# Side-chain substitutions in a minibinder against a response regulatory domain

The target is a response regulatory domain-containing protein from Bacteroidota.

Target sequence, possibly a single domain of the protein: MKKINSLYVIDDDRIYHFLLKNLFKQNGIDVKTSFFSNGHEAIEALRKDKAGDDVPDLILLDVNMPIMNGWQFLEEYTRLKEMLPKSSVIYMISSSNDIVDINKAKGYNTIVKDYFLKPICKEDLDKIFVAGLS

Starting binder sequence: GPEERARAVAAHAEVIRRGLRGFRERGQLENMLELLELAVEQYKREGYDPKYVREFERRRARVRRELQ

Predicted starting complex, target first:
């Protein structure tokens, strides 16, 4: 079984940060979580990690953010990952089921594993944290 | 445009409502109160449609009474 030890949450929404922390606590999920308010802060964190010790196993990526949105993050991450010691599993998270965004996420299927509606629920957690079992 | 913003705010309010339903199902009234405090603070600061602040303030008052 593949264990998830570290997570980036890239989302400018403080309410979502609160909801997600509570969902983890309620489900006994103990994972080192770093919160970023935009894609740029997260990209800079990945670039500064010369030893790769803080490269996350998992990234939860919001679509709509200021400064660097989720799509811009994906473009930059695609270039950066060639220089990282490991790659992260990325799930995109959105407040709506806009079919245009869902189809666009499918265009990134080599790095984006799935697309979920905010707030994520227990069923989503099961997919995210046990995906390595299937 | 104004229509896109209104839809985005409505979607965000629905995220809050889903969170409140989850906490209520688990009997977690203190978490509901904290979520409502965050929502009222953010919606006032951002100047979103006052109907959302009124809704969240009413819900907050109800949860406060339930906690007494």
């Amino acid at each position: 079984m593949k264990k998830i030890n570290s997570l980036y949450v890239i989302d400018d929404d403080r309410i979502y940060h609160f909801l997600l922390k509570n969902l983890f606590k309620q489900n006994g999920i103990d994972v080192k979580t770093s919160f970023f308010s935009n894609g740029h802060e997260a990209i800079e964190a990945l670039r500064k990690d010369k030893a790769g010790d803080d490269v996350p196993d998992l990234i939860l990526l919001d679509v709509n953010m200021p400064i660097m949105n989720g799509w811009q993050f994906l473009e930059e991450y695609t270039r950066l990952k060639e220089m990282l010691p490991k790659s992260s599993v990325i799930y995109m998270i959105s407040s709506s089921n806009d079919i245009v965004d869902i189809n666009k996420a499918k265009g990134y299927n080599t790095i984006v594993k799935d697309y979920f509606l905010k707030p994520i629920c227990k069923e989503d957690l099961d997919k995210i944290f046990v995906a390595g079992l299937s | 445009g104004p229509e896109e913003r209104a839809r985005a705010v409505a979607a965000h309010a629905e995220v809050i409502r889903r969170g409140l339903r989850g906490f209520r199902e688990r009997g977690q009234l203190e978490n509901m109160l904290e979520l409502l405090e965050l929502a009222v603070e953010q919606y006032k600061r951002e100047g979103y449609d006052p109907k959302y602040v009124r809704e969240f303030e009413r819900r907050r008052a109800r949860v406060r009474r339930e906690l007494q």

All structures and effects on binding are model predictions, not measurements.

(1) The first candidate has aspartate in place of binder Glu4, which makes no steady target contact, and lysine in place of Gln42, which grazes target Asp13 and Ile15. The pair is predicted to stabilize the complex, and this candidate becomes the incumbent, the design carried forward. Lys42 rests against target Ile15, plausibly through its long aliphatic stem, while binder Arg18 loses its hydrogen bond to the backbone of target Lys118 and its packing against target Pro119. Neither substitution can be credited alone.

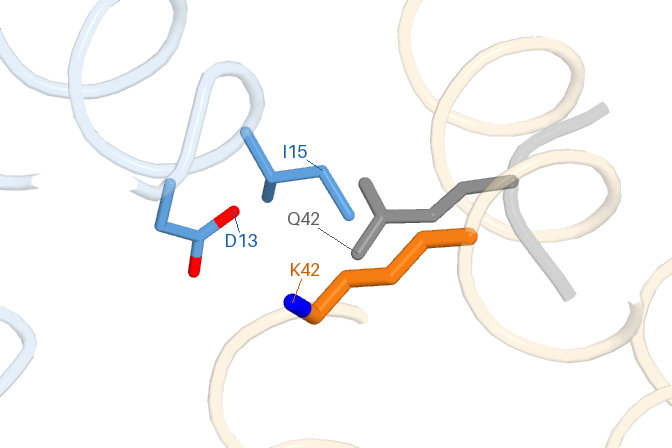
Lysine in place of Gln42 near target Asp13 and Ile15, with the old side chain gray, the new one orange and target residues blue. Throughout, dashed lines are the polar contacts of just the one model drawn; the description keeps to bonds found in a majority of the models.

(2) Methionine takes the place of Phe23, which lies against target Phe18, Leu19 and Asn22, and aspartate that of the noncontacting Glu41. This candidate is predicted to destabilize the complex relative to the incumbent. Met23 retains only target Phe18, and Asp41 makes no steady contact. Loss of the broad aromatic surface is the likelier cause, although it is not isolated.

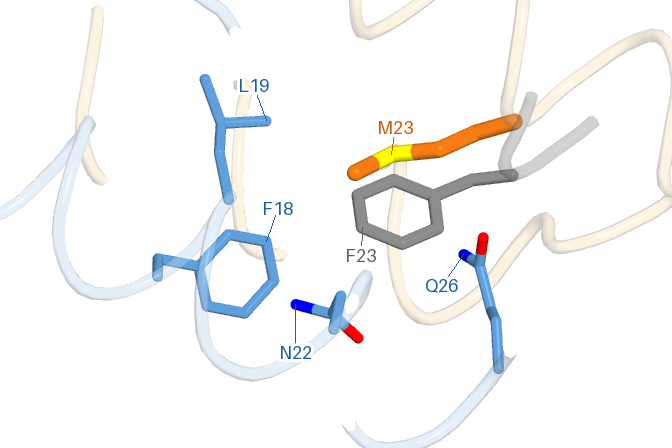
Methionine in place of Phe23, with target Phe18, Leu19, Asn22 and Gln26.

(3) Tyrosine stands in place of Asn31, which touches target Phe18 and hydrogen-bonds to target Asn22. Destabilization is predicted. Tyr31 touches both residues but forms no hydrogen bond, suggesting that ring packing cannot replace the short amide's polar interaction.

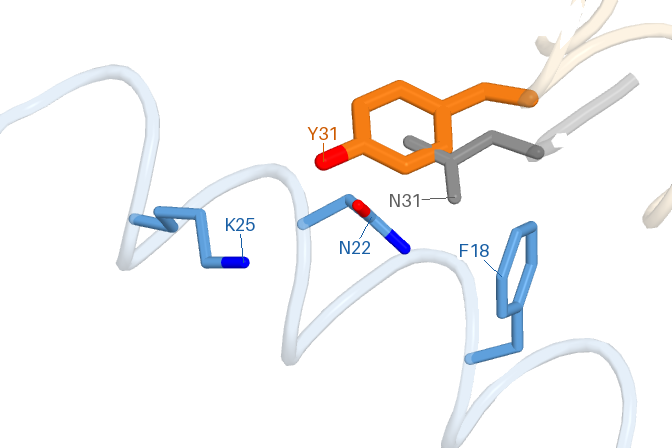
Tyrosine in place of Asn31, with target Phe18, Asn22 and Lys25.

(4) This candidate has leucine in place of Val15, a first-helix residue touching target Pro119. It is predicted to stabilize the complex and becomes the incumbent. Leu15 reaches target Tyr16 and Leu19 as well, and the wider hydrophobic coverage probably helps in this sequence background.

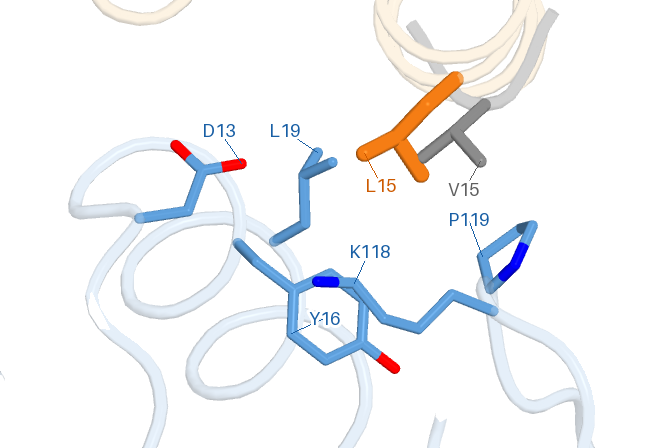
Leucine in place of Val15, with target Tyr16, Leu19 and Pro119.

(5) Phenylalanine is introduced in place of Ala39, which brushes target Ile15 from the second helix. The substitution is predicted to destabilize the complex greatly, and the binder can no longer be placed reliably. The ring may need more room than this site offers.

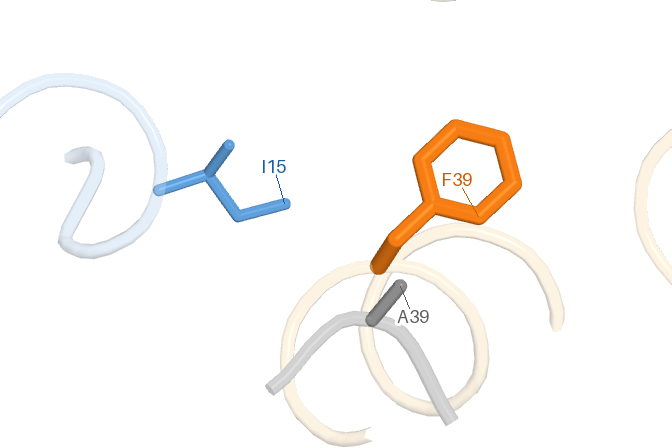
Phenylalanine in place of Ala39, with target Ile15.

(6) Valine takes the place of Leu15, which contacts target Tyr16, Leu19 and Pro119, and glutamate that of Ala61, a noncontacting third-helix residue. Together they are predicted to destabilize the complex. Val15 touches target Lys118 and Pro119, while Glu61 has no target partner. Reduced hydrophobic reach may matter in this background, but the two effects are not separated.

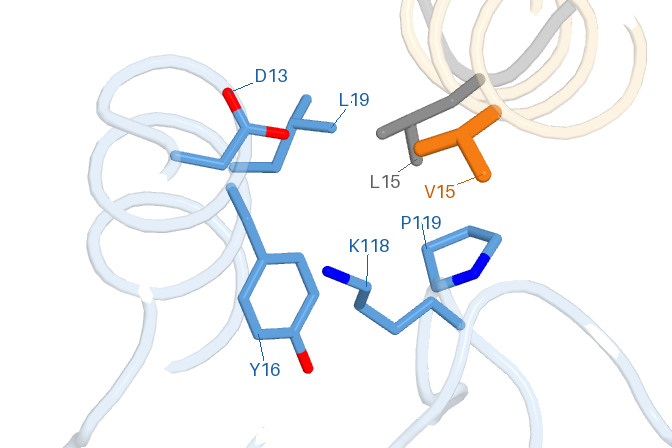
Valine in place of Leu15, with target Tyr16, Leu19, Lys118 and Pro119.

(7) Binder Arg26 lies against target Gln26 and hydrogen-bonds to it. Glutamate in its place is predicted to destabilize the complex. Glu26 only skims that glutamine, probably because it lacks arginine's length and hydrogen-bond donors.

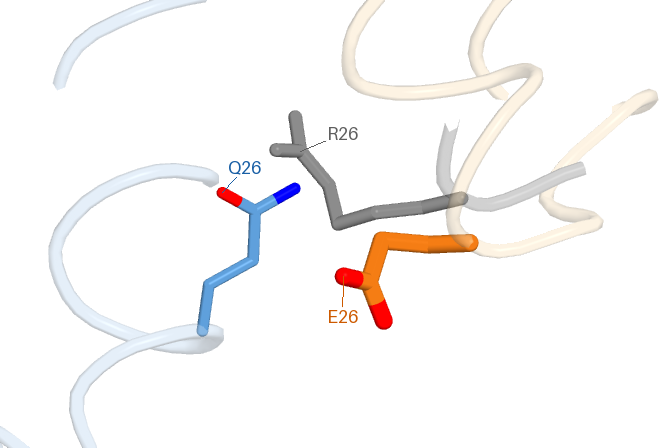
Glutamate in place of binder Arg26, with target Gln26.

(8) Valine in place of Leu15 is paired with lysine in place of Arg18. The leucine contacts target Tyr16, Leu19 and Pro119, and the arginine grazes that proline. Predicted stability is about unchanged, so the incumbent stays. Val15 keeps only target Pro119, Lys18 has no steady partner, and binder Glu41 gains a salt bridge to target Arg14, which may offset the lost packing.

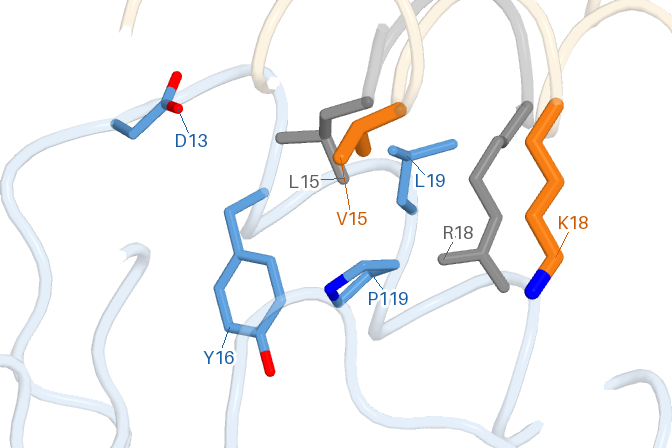
Valine in place of Leu15 and lysine in place of Arg18, with target Tyr16, Leu19 and Pro119.

(9) Alanine stands in place of binder Gly19, which is in marginal contact with target Leu19. The complex is predicted to be about as stable as before, and the substitution is not retained. The new methyl group sits against that leucine, apparently too small a gain to matter alone.

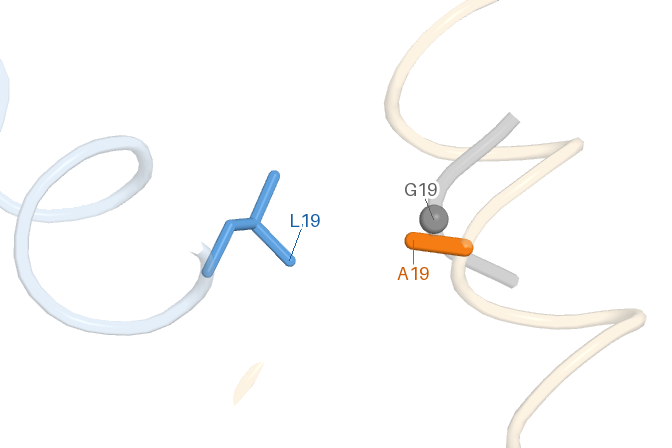
Alanine in place of binder Gly19, with target Leu19.

(10) Tryptophan in place of Glu34, which rests on target Phe18, is predicted to leave stability essentially unaltered, and the incumbent remains. Trp34 touches the same residue and no other, so its larger surface seems to go unused.

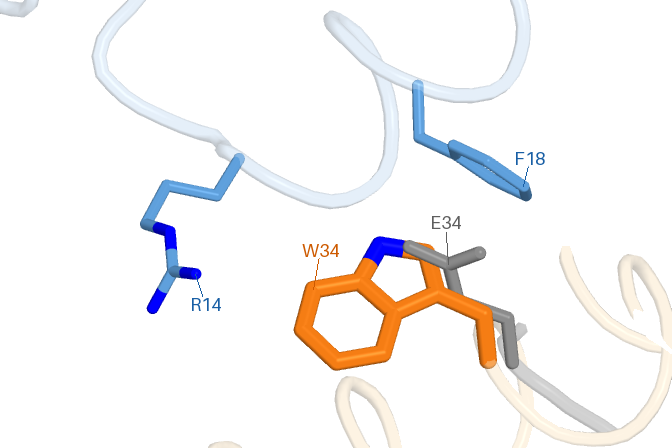
Tryptophan in place of Glu34, with target Arg14 and Phe18.

(11) This candidate has valine in place of Arg18, methionine in place of Phe23, alanine in place of Glu34 and glutamate in place of Ala39. Arg18 grazes target Pro119, Phe23 covers target Phe18, Leu19 and Asn22, Glu34 touches target Phe18, and Ala39 brushes target Ile15. Severe destabilization is predicted, and no dependable binding arrangement emerges. A larger, charged residue beside the hydrophobic target Ile15 is one possible cause among several.

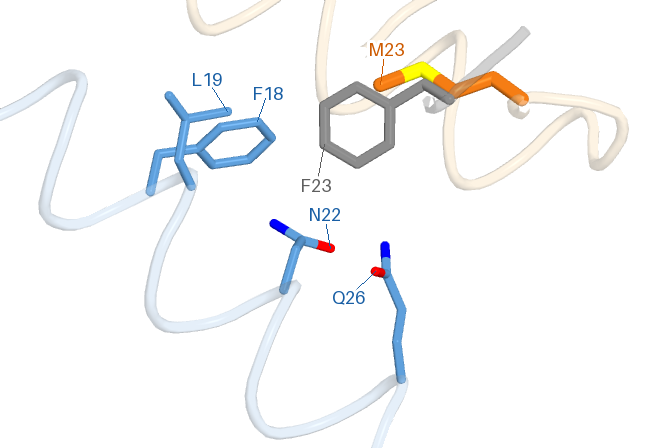
Methionine in place of Phe23, with the candidate overlaid on the incumbent's pose beside target Phe18, Leu19, Asn22 and Gln26.

(12) Glutamate takes the place of both Asp4 and Gln28, valine that of Leu15, and methionine that of Glu66. Leu15 contacts target Tyr16, Leu19 and Pro119, the loop residue Gln28 skims target Gln26, and the other two lack steady contacts. The set is predicted to destabilize the complex markedly. The binder shifts, and of the new residues only Val15 touches the target, at Leu19. The contacts do not reveal which substitution causes the movement.

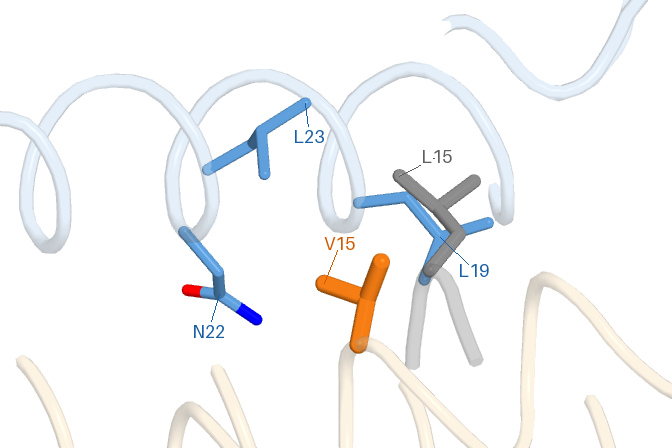
Valine in place of Leu15, with the incumbent overlaid on the new pose beside target Leu19, Asn22 and Leu23.

(13) Arginine stands in place of His12, methionine in place of Phe23, isoleucine in place of Leu35 and glutamate in place of Lys42. His12 hydrogen-bonds to target Asp13, and Lys42 touches target Ile15. Phe23 and Leu35 share target Phe18 and Leu19, with Phe23 also reaching target Asn22. The combination is predicted to destabilize the complex greatly. Arg12 forms a salt bridge to target Asp13 and Ile35 adds target Ile15, but Met23 keeps only target Asn22, Glu42 scarcely reaches target Ile15, and binder Asn31 loses its hydrogen bond. These losses appear to outweigh the gains.

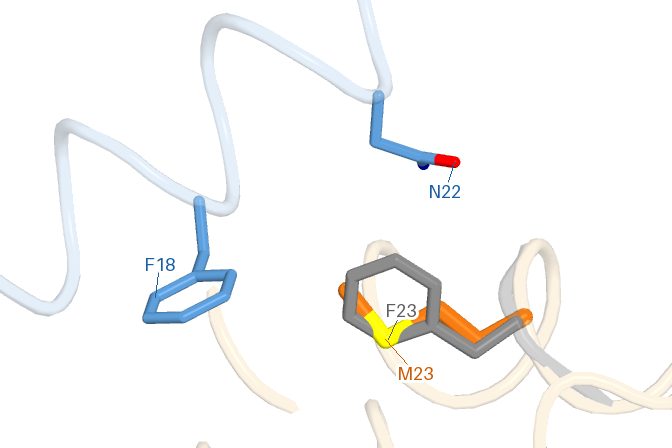
Methionine in place of Phe23, with the incumbent overlaid on the new pose beside target Phe18 and Asn22.

(14) Tyrosine is introduced in place of binder Arg26, the hydrogen-bonding partner of target Gln26. A large destabilization is predicted. Tyr26 still lies against the glutamine but does not bond to it, suggesting that packing alone is insufficient here, though the contacts do not explain the size of the loss.

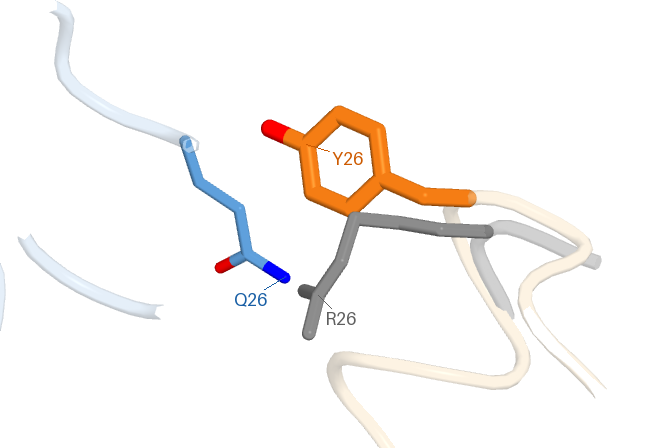
Tyrosine in place of binder Arg26, with target Gln26.

(15) Aspartate in place of Phe23 accompanies tyrosine in place of Arg26, replacing residues that together contact target Phe18, Leu19, Asn22 and Gln26. The pair is predicted to destabilize the complex severely, leaving the binder's position uncertain. The tyrosine is already unfavorable alone, and a carboxylate facing hydrophobic side chains probably adds a desolvation cost.

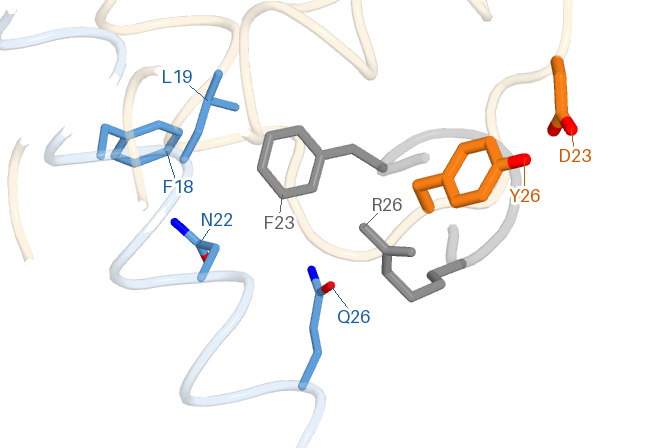
Aspartate in place of Phe23 and tyrosine in place of Arg26, overlaid on the incumbent's pose beside target Phe18, Leu19, Asn22 and Gln26.

(16) Tryptophan takes the place of Arg18, which grazes target Pro119, and methionine that of Ala39, which grazes target Ile15. The prediction is strong destabilization, without a reliable bound structure. Three different larger residues at binder position 39 have now coincided with this result, which points to crowding, although Trp18 may contribute.

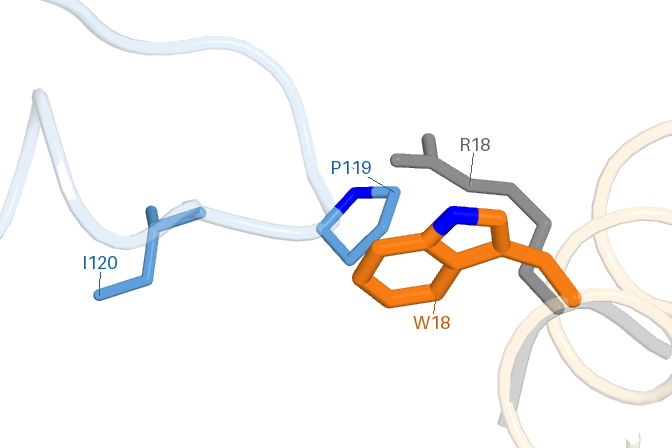
Tryptophan in place of Arg18, overlaid on the incumbent's pose beside target Pro119 and Ile120.

(17) This candidate has leucine in place of Phe23, which covers target Phe18, Leu19 and Asn22, and tryptophan in place of Asn31, which touches target Phe18 and hydrogen-bonds to target Asn22. It is predicted to destabilize the complex. Leu23 only brushes target Phe18 and Asn22, while Trp31 lies against target Asn22 and Lys25 without the hydrogen bond. Both thinner packing and the missing bond may contribute.

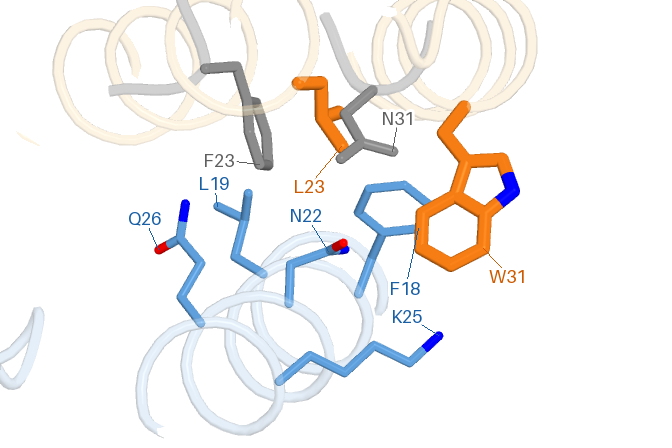
Leucine in place of Phe23 and tryptophan in place of Asn31, with target Phe18, Leu19, Asn22 and Lys25.

(18) Valine stands in place of Leu15, alanine in place of Gly19, isoleucine in place of Val53 and glutamate in place of Ala61. Leu15 contacts target Tyr16, Leu19 and Pro119, Gly19 skims target Leu19, and the two third-helix residues lack steady contacts. The set is predicted to stabilize the complex and gives a new incumbent. Val15 touches target Pro119 and Ala19 touches target Leu19, while Ile53 and Glu61 stay off the interface. Binder Leu35, Leu38 and Lys42 gain contacts with target Ile15, Arg14 and Asp13, respectively, and Arg26 loses its packing against target Gln26. Since Val15 with Glu61 is unfavorable and Ala19 alone is neutral, the gain presumably reflects the combination or Ile53. Alanine may cover the target leucine that valine leaves exposed.

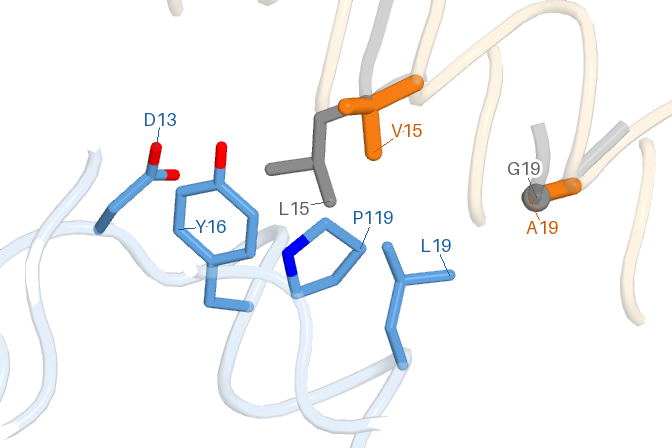
Valine in place of Leu15 and alanine in place of Gly19, with target Asp13, Tyr16, Leu19 and Pro119.

Candidate 18 is the best design overall, with a confidently modelled interface and a complex predicted to be far more stable than the starting one. It differs from the start by Asp4, Ala19, Lys42, Ile53 and Glu61.

Final binder sequence: GPEDRARAVAAHAEVIRRALRGFRERGQLENMLELLELAVEKYKREGYDPKYIREFERRRERVRRELQ

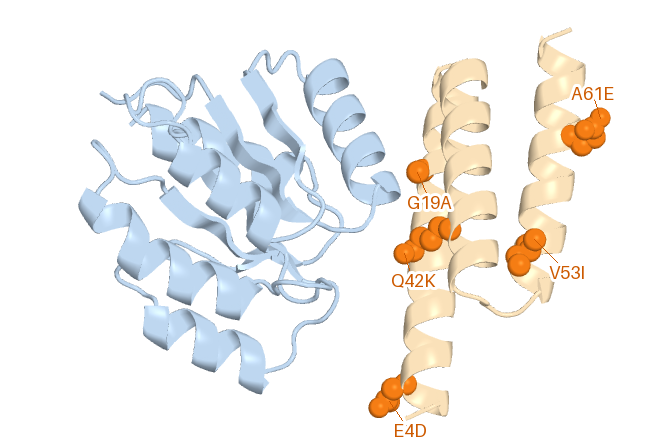
The final complex, with the target pale blue, the binder pale orange and side chains that differ from the start shown as orange spheres.

The predictions favor a binder whose first two helices cover the hydrophobic helical patch of target Ile15, Phe18 and Leu19. Binder Ile16, Phe23, Leu35 and Leu38 supply much of this cover, and the aromatic ring at position 23 appears preferred, although it is never replaced alone. Binder position 15 suits an aliphatic residue against target Pro119: leucine alongside Gly19, or valine alongside Ala19 in the final combination. Around the patch, the favored design has hydrogen bonds from His12 to target Asp13 and from Asn31 to target Asn22, with Lys42 lying against target Asp13 and Ile15. Arginine is preferred to glutamate or tyrosine at binder position 26, even though it is not among the final design's steady contacts.

The predictions argue against enlarging binder Ala39, putting bulky aromatics in place of Asn31, or exchanging Phe23 for a smaller or charged residue. They also suggest that one added contact, even a salt bridge, need not compensate for lost packing on the central patch.